Interviewer: An exposed tyrosine on a helix stands out in this site on the bacterial UPF0102 protein SAMN02746089_02499.

The target is: MNNKDLGVLGERIAESYLTQMGYKILERNFRGSRGEIDIIAQDDDVICFIEVKTRTGEVYGTPSESIDIRKMAKISHMAMMYLYKKKLRNKPCRFDVVEIWIDRDTEEVKRINLIKDAFDFV

The starting minibinder is: MAEIDERRIEDLARTLGGRASAKAQKLIDNEEEYLAEYRRRTGIEEPDEEDFFYFAAPDVIEIFYEEERERRR

Here is the predicted structure of the unmutated complex.
Amino acid sequence: MNNKDLGVLGERIAESYLTQMGYKILERNFRGSRGEIDIIAQDDDVICFIEVKTRTGEVYGTPSESIDIRKMAKISHMAMMYLYKKKLRNKPCRFDVVEIWIDRDTEEVKRINLIKDAFDFV
Amino acid sequence: MAEIDERRIEDLARTLGGRASAKAQKLIDNEEEYLAEYRRRTGIEEPDEEDFFYFAAPDVIEIFYEEERERRR
């Protein structure tokens, strides 16, 4: 299974998982000229802009990635564009990450990790 | 006590999501004024939606940078 197929599979798994967690899927693969958002969903009254990370390696011992300000700016701009295009007023918003570990050979899901407010500098 | 206190409102405005929502709200509420200014500055009567959006919604990086600075203090 190539990386493109893994990404598509990961996004489908993430969508199903988010639905099981009570999210309502609003849109998939929202794209503009300067970026994209993998999944947009609603968690109760909160609009969530979600990045899916599909992994095939060992989970053990890897430290968190450094915060990428340029990535955060792009996803924030894309979120703002979505809200403007849909004329959504007074909506609380959040950025989440879904990490999915998949066995490349068997396509079995080893682990799913949902990180709410993943890009917040608290 | 109110359902959402003032501190929580400030925290939402400082998050990346809260900041994007506030800016989108401002653009939606003032769209005609922003369109008039765009036309005046560029001479383009019917702007492309993304070109207009990027004119009306300045660089979110600066907003994020301000929020990061406030959190680290």
């Amino acid at each position: 299974m190539n990386n493109k197929d893994l990404g598509v599979l990961g996004e489908r798994i993430a969508e199903s998982y988010l639905t099981q967690m009570g999210y309502k899927i609003l849109e998939r693969n929202f794209r503009g000229s300067r970026g994209e958002i993998d999944i947009i969903a609603q968690d109760d009254d909160v609009i969530c802009f979600i990045e899916v990370k599909t992994r095939t390696g060992e989970v053990y011992g890897t430290p968190s990635e450094s915060i990428d300000i340029r990535k955060m700016a792009k996803i924030s701009h894309m979120a703002m564009m979505y809200l403007y295009k849909k004329k959504l007023r007074n909506k609380p918003c959040r950025f989440d990450v879904v990490e999915i570990w998949i066995d490349r050979d068997t396509e079995e899901v080893k682990r799913i990790n949902l990180i709410k407010d993943a890009f917040d500098f608290v | 006590m109110a359902e959402i206190d003032e501190r929580r409102i400030e925290d939402l405005a400082r998050t990346l999501g809260g900041r994007a929502s506030a800016k989108a709200q401002k653009l939606i509420d003032n769209e005609e004024e922003y369109l008039a200014e765009y036309r005046r500055r560029t001479g383009i009567e019917e702007p492309d939606e993304e070109d207009f959006f990027y004119f009306a919604a300045p660089d979110v990086i600066e907003i994020f940078y301000e929020e990061e600075r406030e959190r680290r203090r």

How do they meet?

Designer: Binder helices 2 and 3 flank that tyrosine, the target's Y84, and reach its neighbour M80 and nearby loops. Every structure and verdict on binding here comes from computed predictions, not measurements.

Interviewer: Take Q to N at position 25, in binder helix 2. The glutamine touches target R89 and hydrogen-bonds to the N90 backbone.

Designer: The modelled interface holds steady, so the parent sequence stays. Asparagine loses R89 but adds a hydrogen bond to N90, probably an even trade.

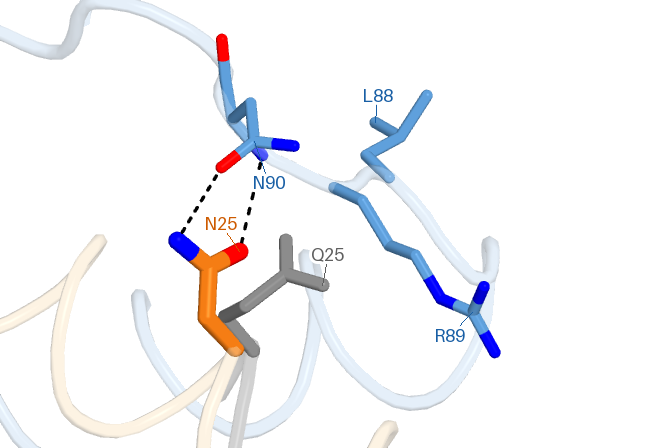
Q to N at position 25 near target R89 and N90, with the old side chain gray, the new one orange and the target blue. Each close-up shows one of several predicted models, with close polar atoms joined by dashes; a bond that most other predictions lack is treated as absent in the text.

Interviewer: And Y to D at position 54, in helix 3, where tyrosine lies against target R34, H77 and M81?

Designer: There is little change, and tyrosine stays. Aspartate forms a salt bridge with R34 and hydrogen bonds to S33 and H77, perhaps just offsetting the lost ring.

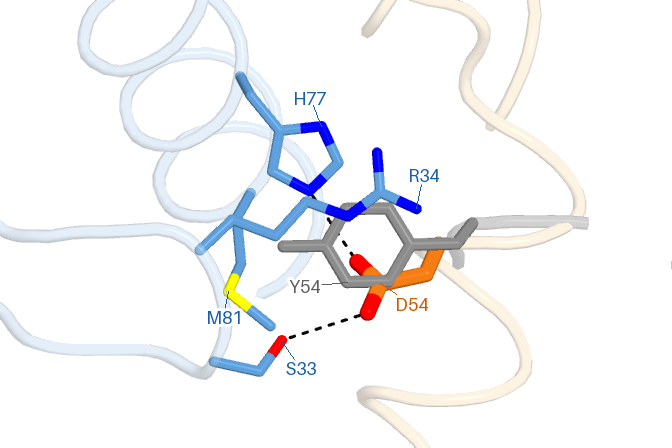
Y to D at position 54, with target S33, R34, H77 and M81.

Interviewer: What about K to L at position 23? This helix 2 lysine rests on target M80.

Designer: The modelled interface improves, making this mutant the parent sequence. Leucine keeps M80, and binder L27 and I61 join it, though some H77 and A73 contacts go. A nonpolar neighbour likely suits methionine better than a charged one.

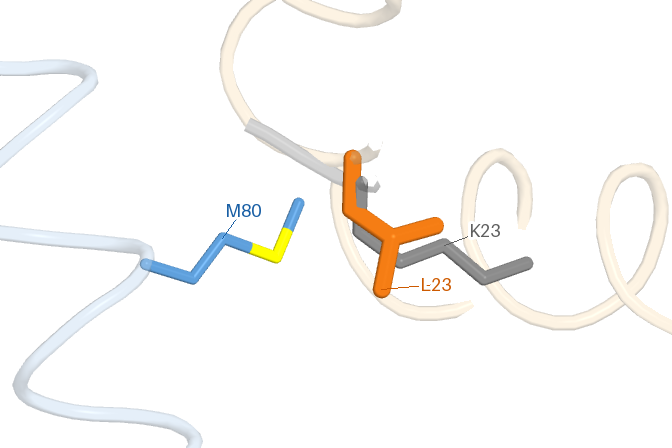
K to L at position 23, beside target M80.

Interviewer: How does A to Y at position 20 fare? The alanine, also in helix 2, touches target A79.

Designer: The modelled interface deteriorates, although tyrosine reaches target F49, S76, A79, C93 and F121. The ring may be too bulky for this spot.

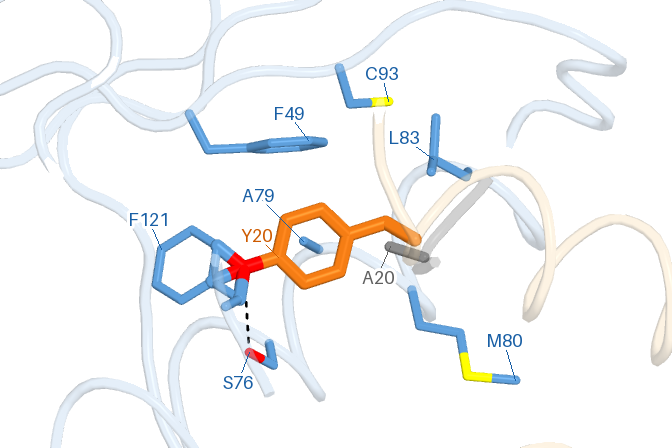
A to Y at position 20, among target F49, S76, A79, C93 and F121.

Interviewer: Consider G to Y at position 17, a helix 2 glycine with no consistent target contact.

Designer: The result is about level, so glycine remains. Tyrosine meets target M72, F95, F119 and F121 and hydrogen-bonds to the F119 backbone. Why that brings no gain is unclear.

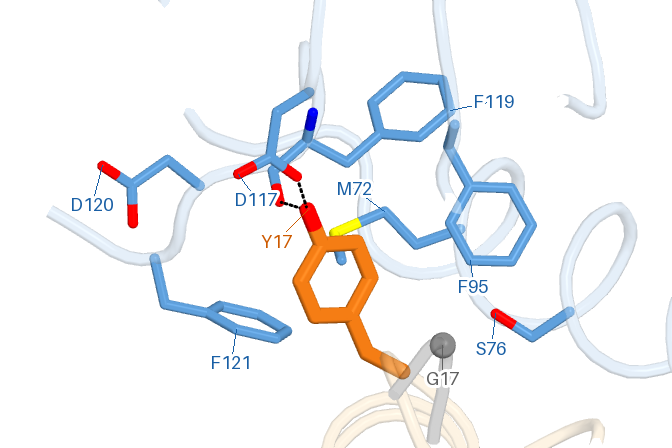
G to Y at position 17, near target M72, F95, F119 and F121.

Interviewer: Binder D29, in helix 2, forms a salt bridge with target R89. What does D to E at position 29 do?

Designer: It leaves the modelled interface much the same and is not kept. Glutamate finds no lasting partner, suggesting that the bridge contributes little.

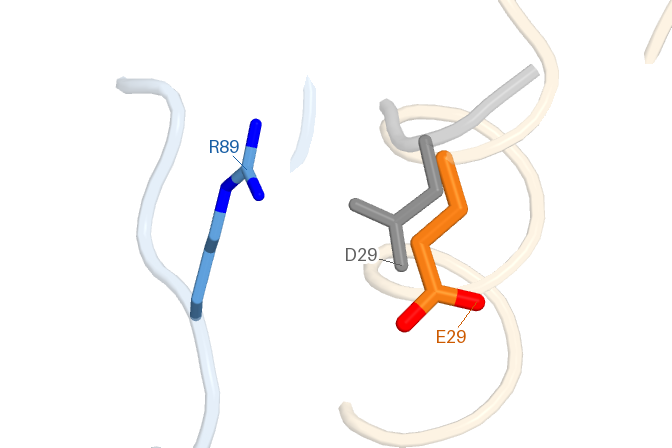
D to E at position 29, with target R89.

Interviewer: And L to I at position 27, where leucine spans target M80 and Y84?

Designer: With that replacement the modelled interface deteriorates. Isoleucine keeps only Y84, and binder A57 also loses M80. Branching nearer the backbone probably spoils the reach to the methionine.

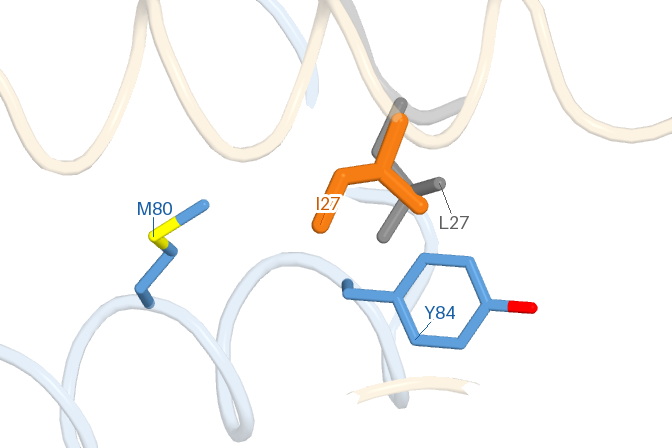
L to I at position 27, with target M80 and Y84.

Interviewer: What of A to L at position 24? That helix 2 alanine sits against target L83.

Designer: The modelled interface deteriorates sharply, and no reliable binding arrangement emerges. Presumably the helices approach too closely to admit leucine.

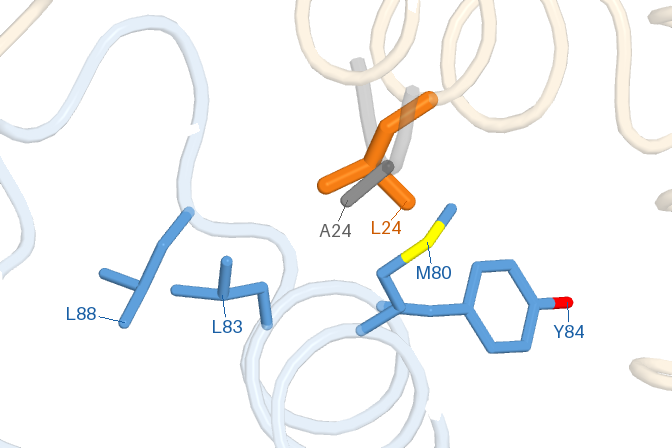
A to L at position 24, near target M80, L83, Y84 and L88.

Interviewer: Take Y to N at position 54. In the parent sequence, tyrosine now touches target R34 and M81.

Designer: Here the modelled interface improves, and asparagine is carried forward. It hydrogen-bonds to S33 and H77 and touches R34, while binder F53 regains H77. Aspartate made similar bonds without a gain, so a neutral amide may fit better, though the parent sequences also differ at position 23.

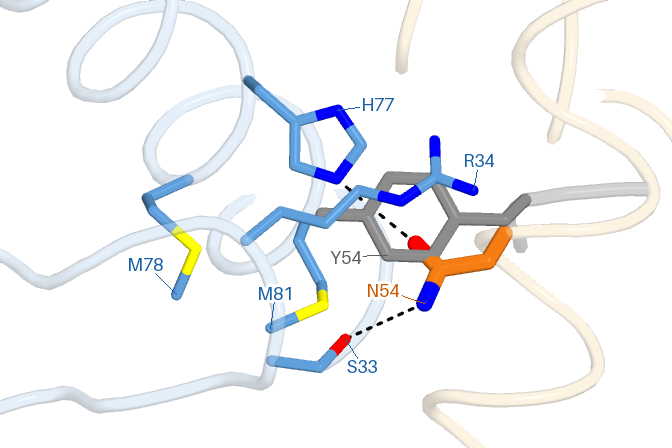
Y to N at position 54, with target S33, R34, H77 and M81.

Interviewer: What happens with A to D at position 57, a helix 3 alanine resting on target M80?

Designer: The modelled interface deteriorates greatly. The binder shifts, and aspartate leaves M80 to hydrogen-bond with H77. A larger, charged group is probably hard to house beside the methionine.

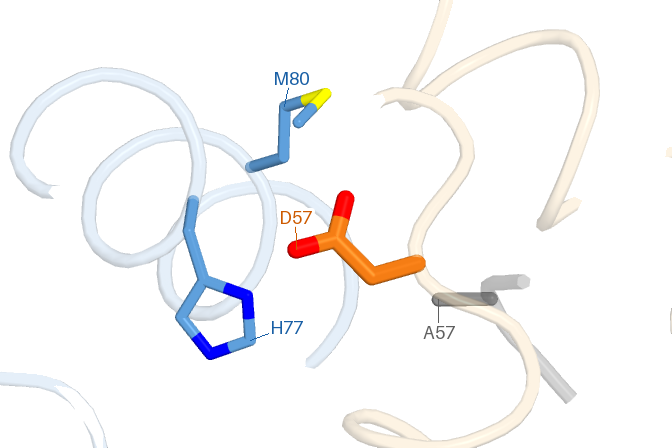
A to D at position 57, with target H77 and M80.

Interviewer: And S to W at position 21? This helix 2 serine hydrogen-bonds to the backbone of target K91.

Designer: That mutant brings a large deterioration. Tryptophan keeps the bond and touches N90 and V122, but the binder moves, with L16 losing target S76 and A57 losing M80. The rigid rings seem not to fit.

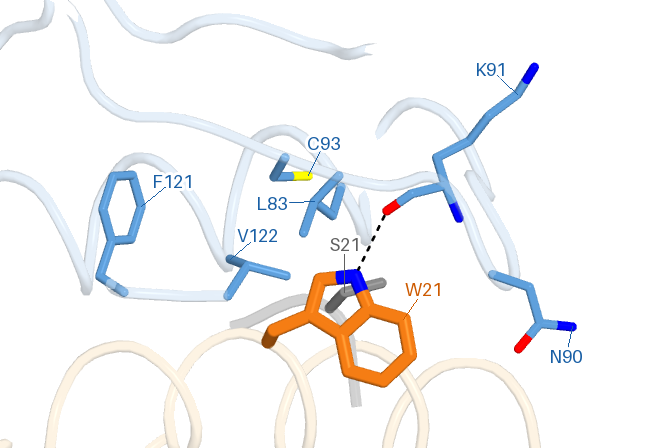
S to W at position 21, near target N90, K91 and V122.

Interviewer: Binder E31, in helix 2, lies against target Y84, hydrogen-bonds to it and forms a salt bridge with K87. How about E to Y at position 31?

Designer: The modelled interface deteriorates severely, leaving no trustworthy placement. Tyrosine cannot supply the charge that pairs with K87, and its bulk may crowd Y84.

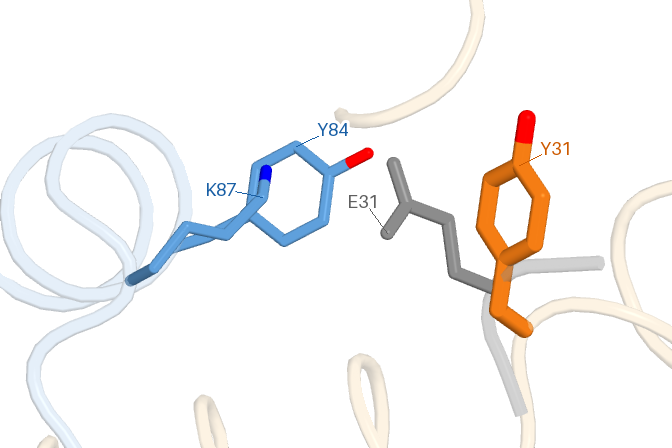
E to Y at position 31, with target Y84 and K87.

Interviewer: Consider A to W at position 20, where alanine now just grazes target A79, M80 and L83.

Designer: A steep deterioration follows. Tryptophan contacts target F49, I75, S76, A79 and F95, while binder L16 loses S76. As with tyrosine, the ring probably demands too much room.

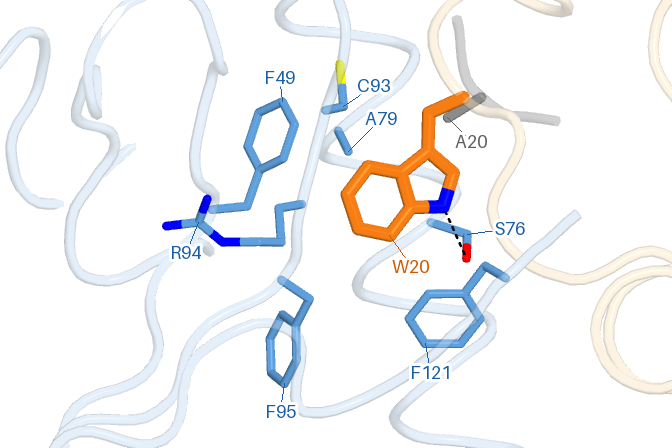
A to W at position 20, among target F49, S76, A79 and F95.

Interviewer: What about F to M at position 53? This helix 3 ring covers target H77, M80, M81 and Y84.

Designer: The modelled interface deteriorates markedly. Methionine misses H77, the binder shifts, and its N54 loses target R34. A broad, flat ring apparently braces this patch better than a flexible chain.

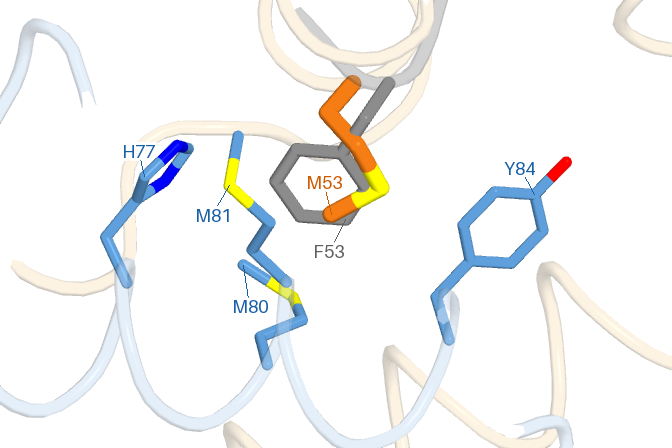
F to M at position 53, with target H77, M80, M81 and Y84.

Interviewer: And S to M at position 21, replacing the serine bonded to the target's K91 backbone?

Designer: This improves the modelled interface and becomes the parent sequence. The hydrogen bond and a few contacts elsewhere go, but methionine nestles among L83, L88, R89, K91 and C93. Unlike tryptophan, it can presumably bend into this largely nonpolar hollow.

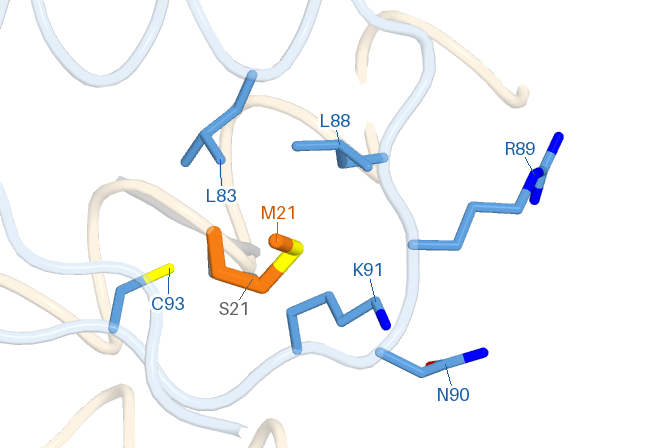
S to M at position 21, among target L83, L88, R89, K91 and C93.

Interviewer: What does G to Y at position 17 do in this parent sequence, where glycine brushes target C93, R94 and F95?

Designer: This time the modelled interface deteriorates heavily. Tyrosine touches M72, F95 and F119 and hydrogen-bonds to D117 and the F119 backbone, while binder L16 loses both phenylalanines. The replacement was neutral before N54 and M21 arrived, so their presence may leave less room to adjust.

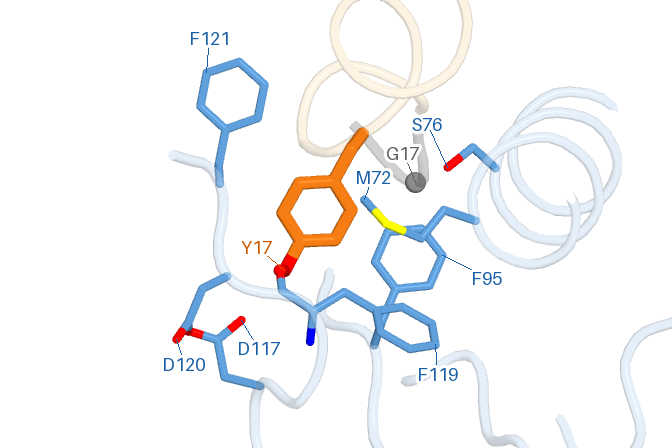
G to Y at position 17 near target M72, F95, D117 and F119, with the old binder superimposed on the new pose.

Interviewer: How about A to L at position 57, the alanine against target M80?

Designer: The deterioration is large. Leucine touches H77 and M80, but binder V60 and I61 lose M80, as though the extra bulk props the helix away.

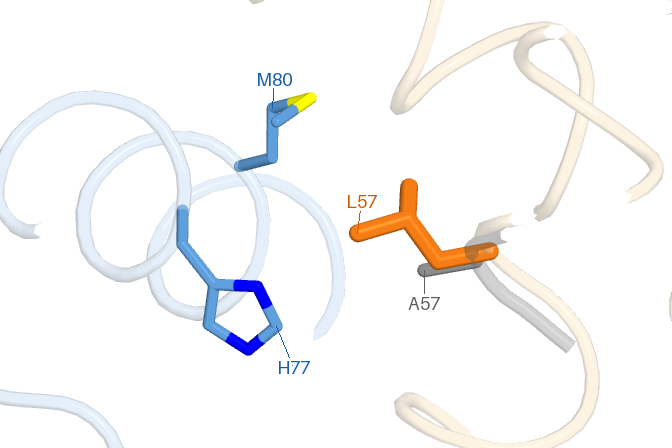
A to L at position 57, with target H77 and M80.

Interviewer: And A to S at position 57, at that same M80 contact?

Designer: The modelled interface deteriorates, though less drastically. Serine keeps M80 and hydrogen-bonds to H77. Together with aspartate and leucine, it suggests a spot that is both tight and nonpolar.

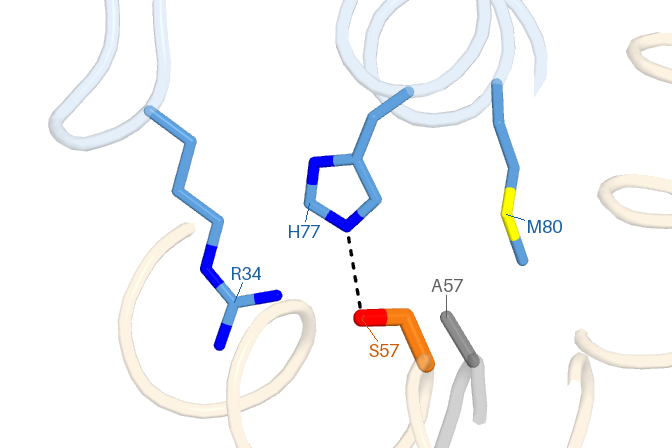
A to S at position 57, near target R34, H77 and M80.

Interviewer: Which design comes out best?

Designer: The one combining K to L at position 23, Y to N at position 54 and S to M at position 21. Its modelled interface is confidently predicted and greatly improved over the start.

Its sequence is: MAEIDERRIEDLARTLGGRAMALAQKLIDNEEEYLAEYRRRTGIEEPDEEDFFNFAAPDVIEIFYEEERERRR

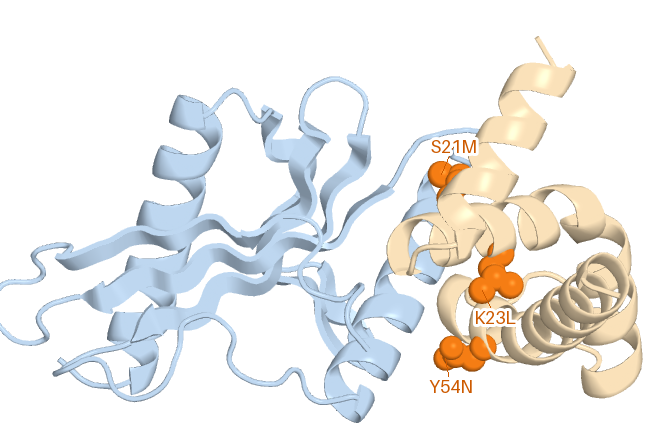
The whole final complex, with the target pale blue, the binder pale orange and the changed side chains as orange spheres.

Interviewer: So what does this target want from a binder?

Designer: The predictions favor nonpolar cover for target M80 and Y84, with leucines at binder positions 23 and 27 and phenylalanine at 53. They favor flexible methionine at 21 for the hollow by target L83 and L88, glutamate at 31 for Y84 and K87, and asparagine at 54 for H77. Positions 25 and 29 tolerate conservative replacements.

They also favor staying small where the surfaces seem closest, with alanine at 20, 24 and 57 and glycine at 17. Avoid large rings at 17, 20, 21 and 31, and polar groups at 57, even when they offer extra contacts or hydrogen bonds.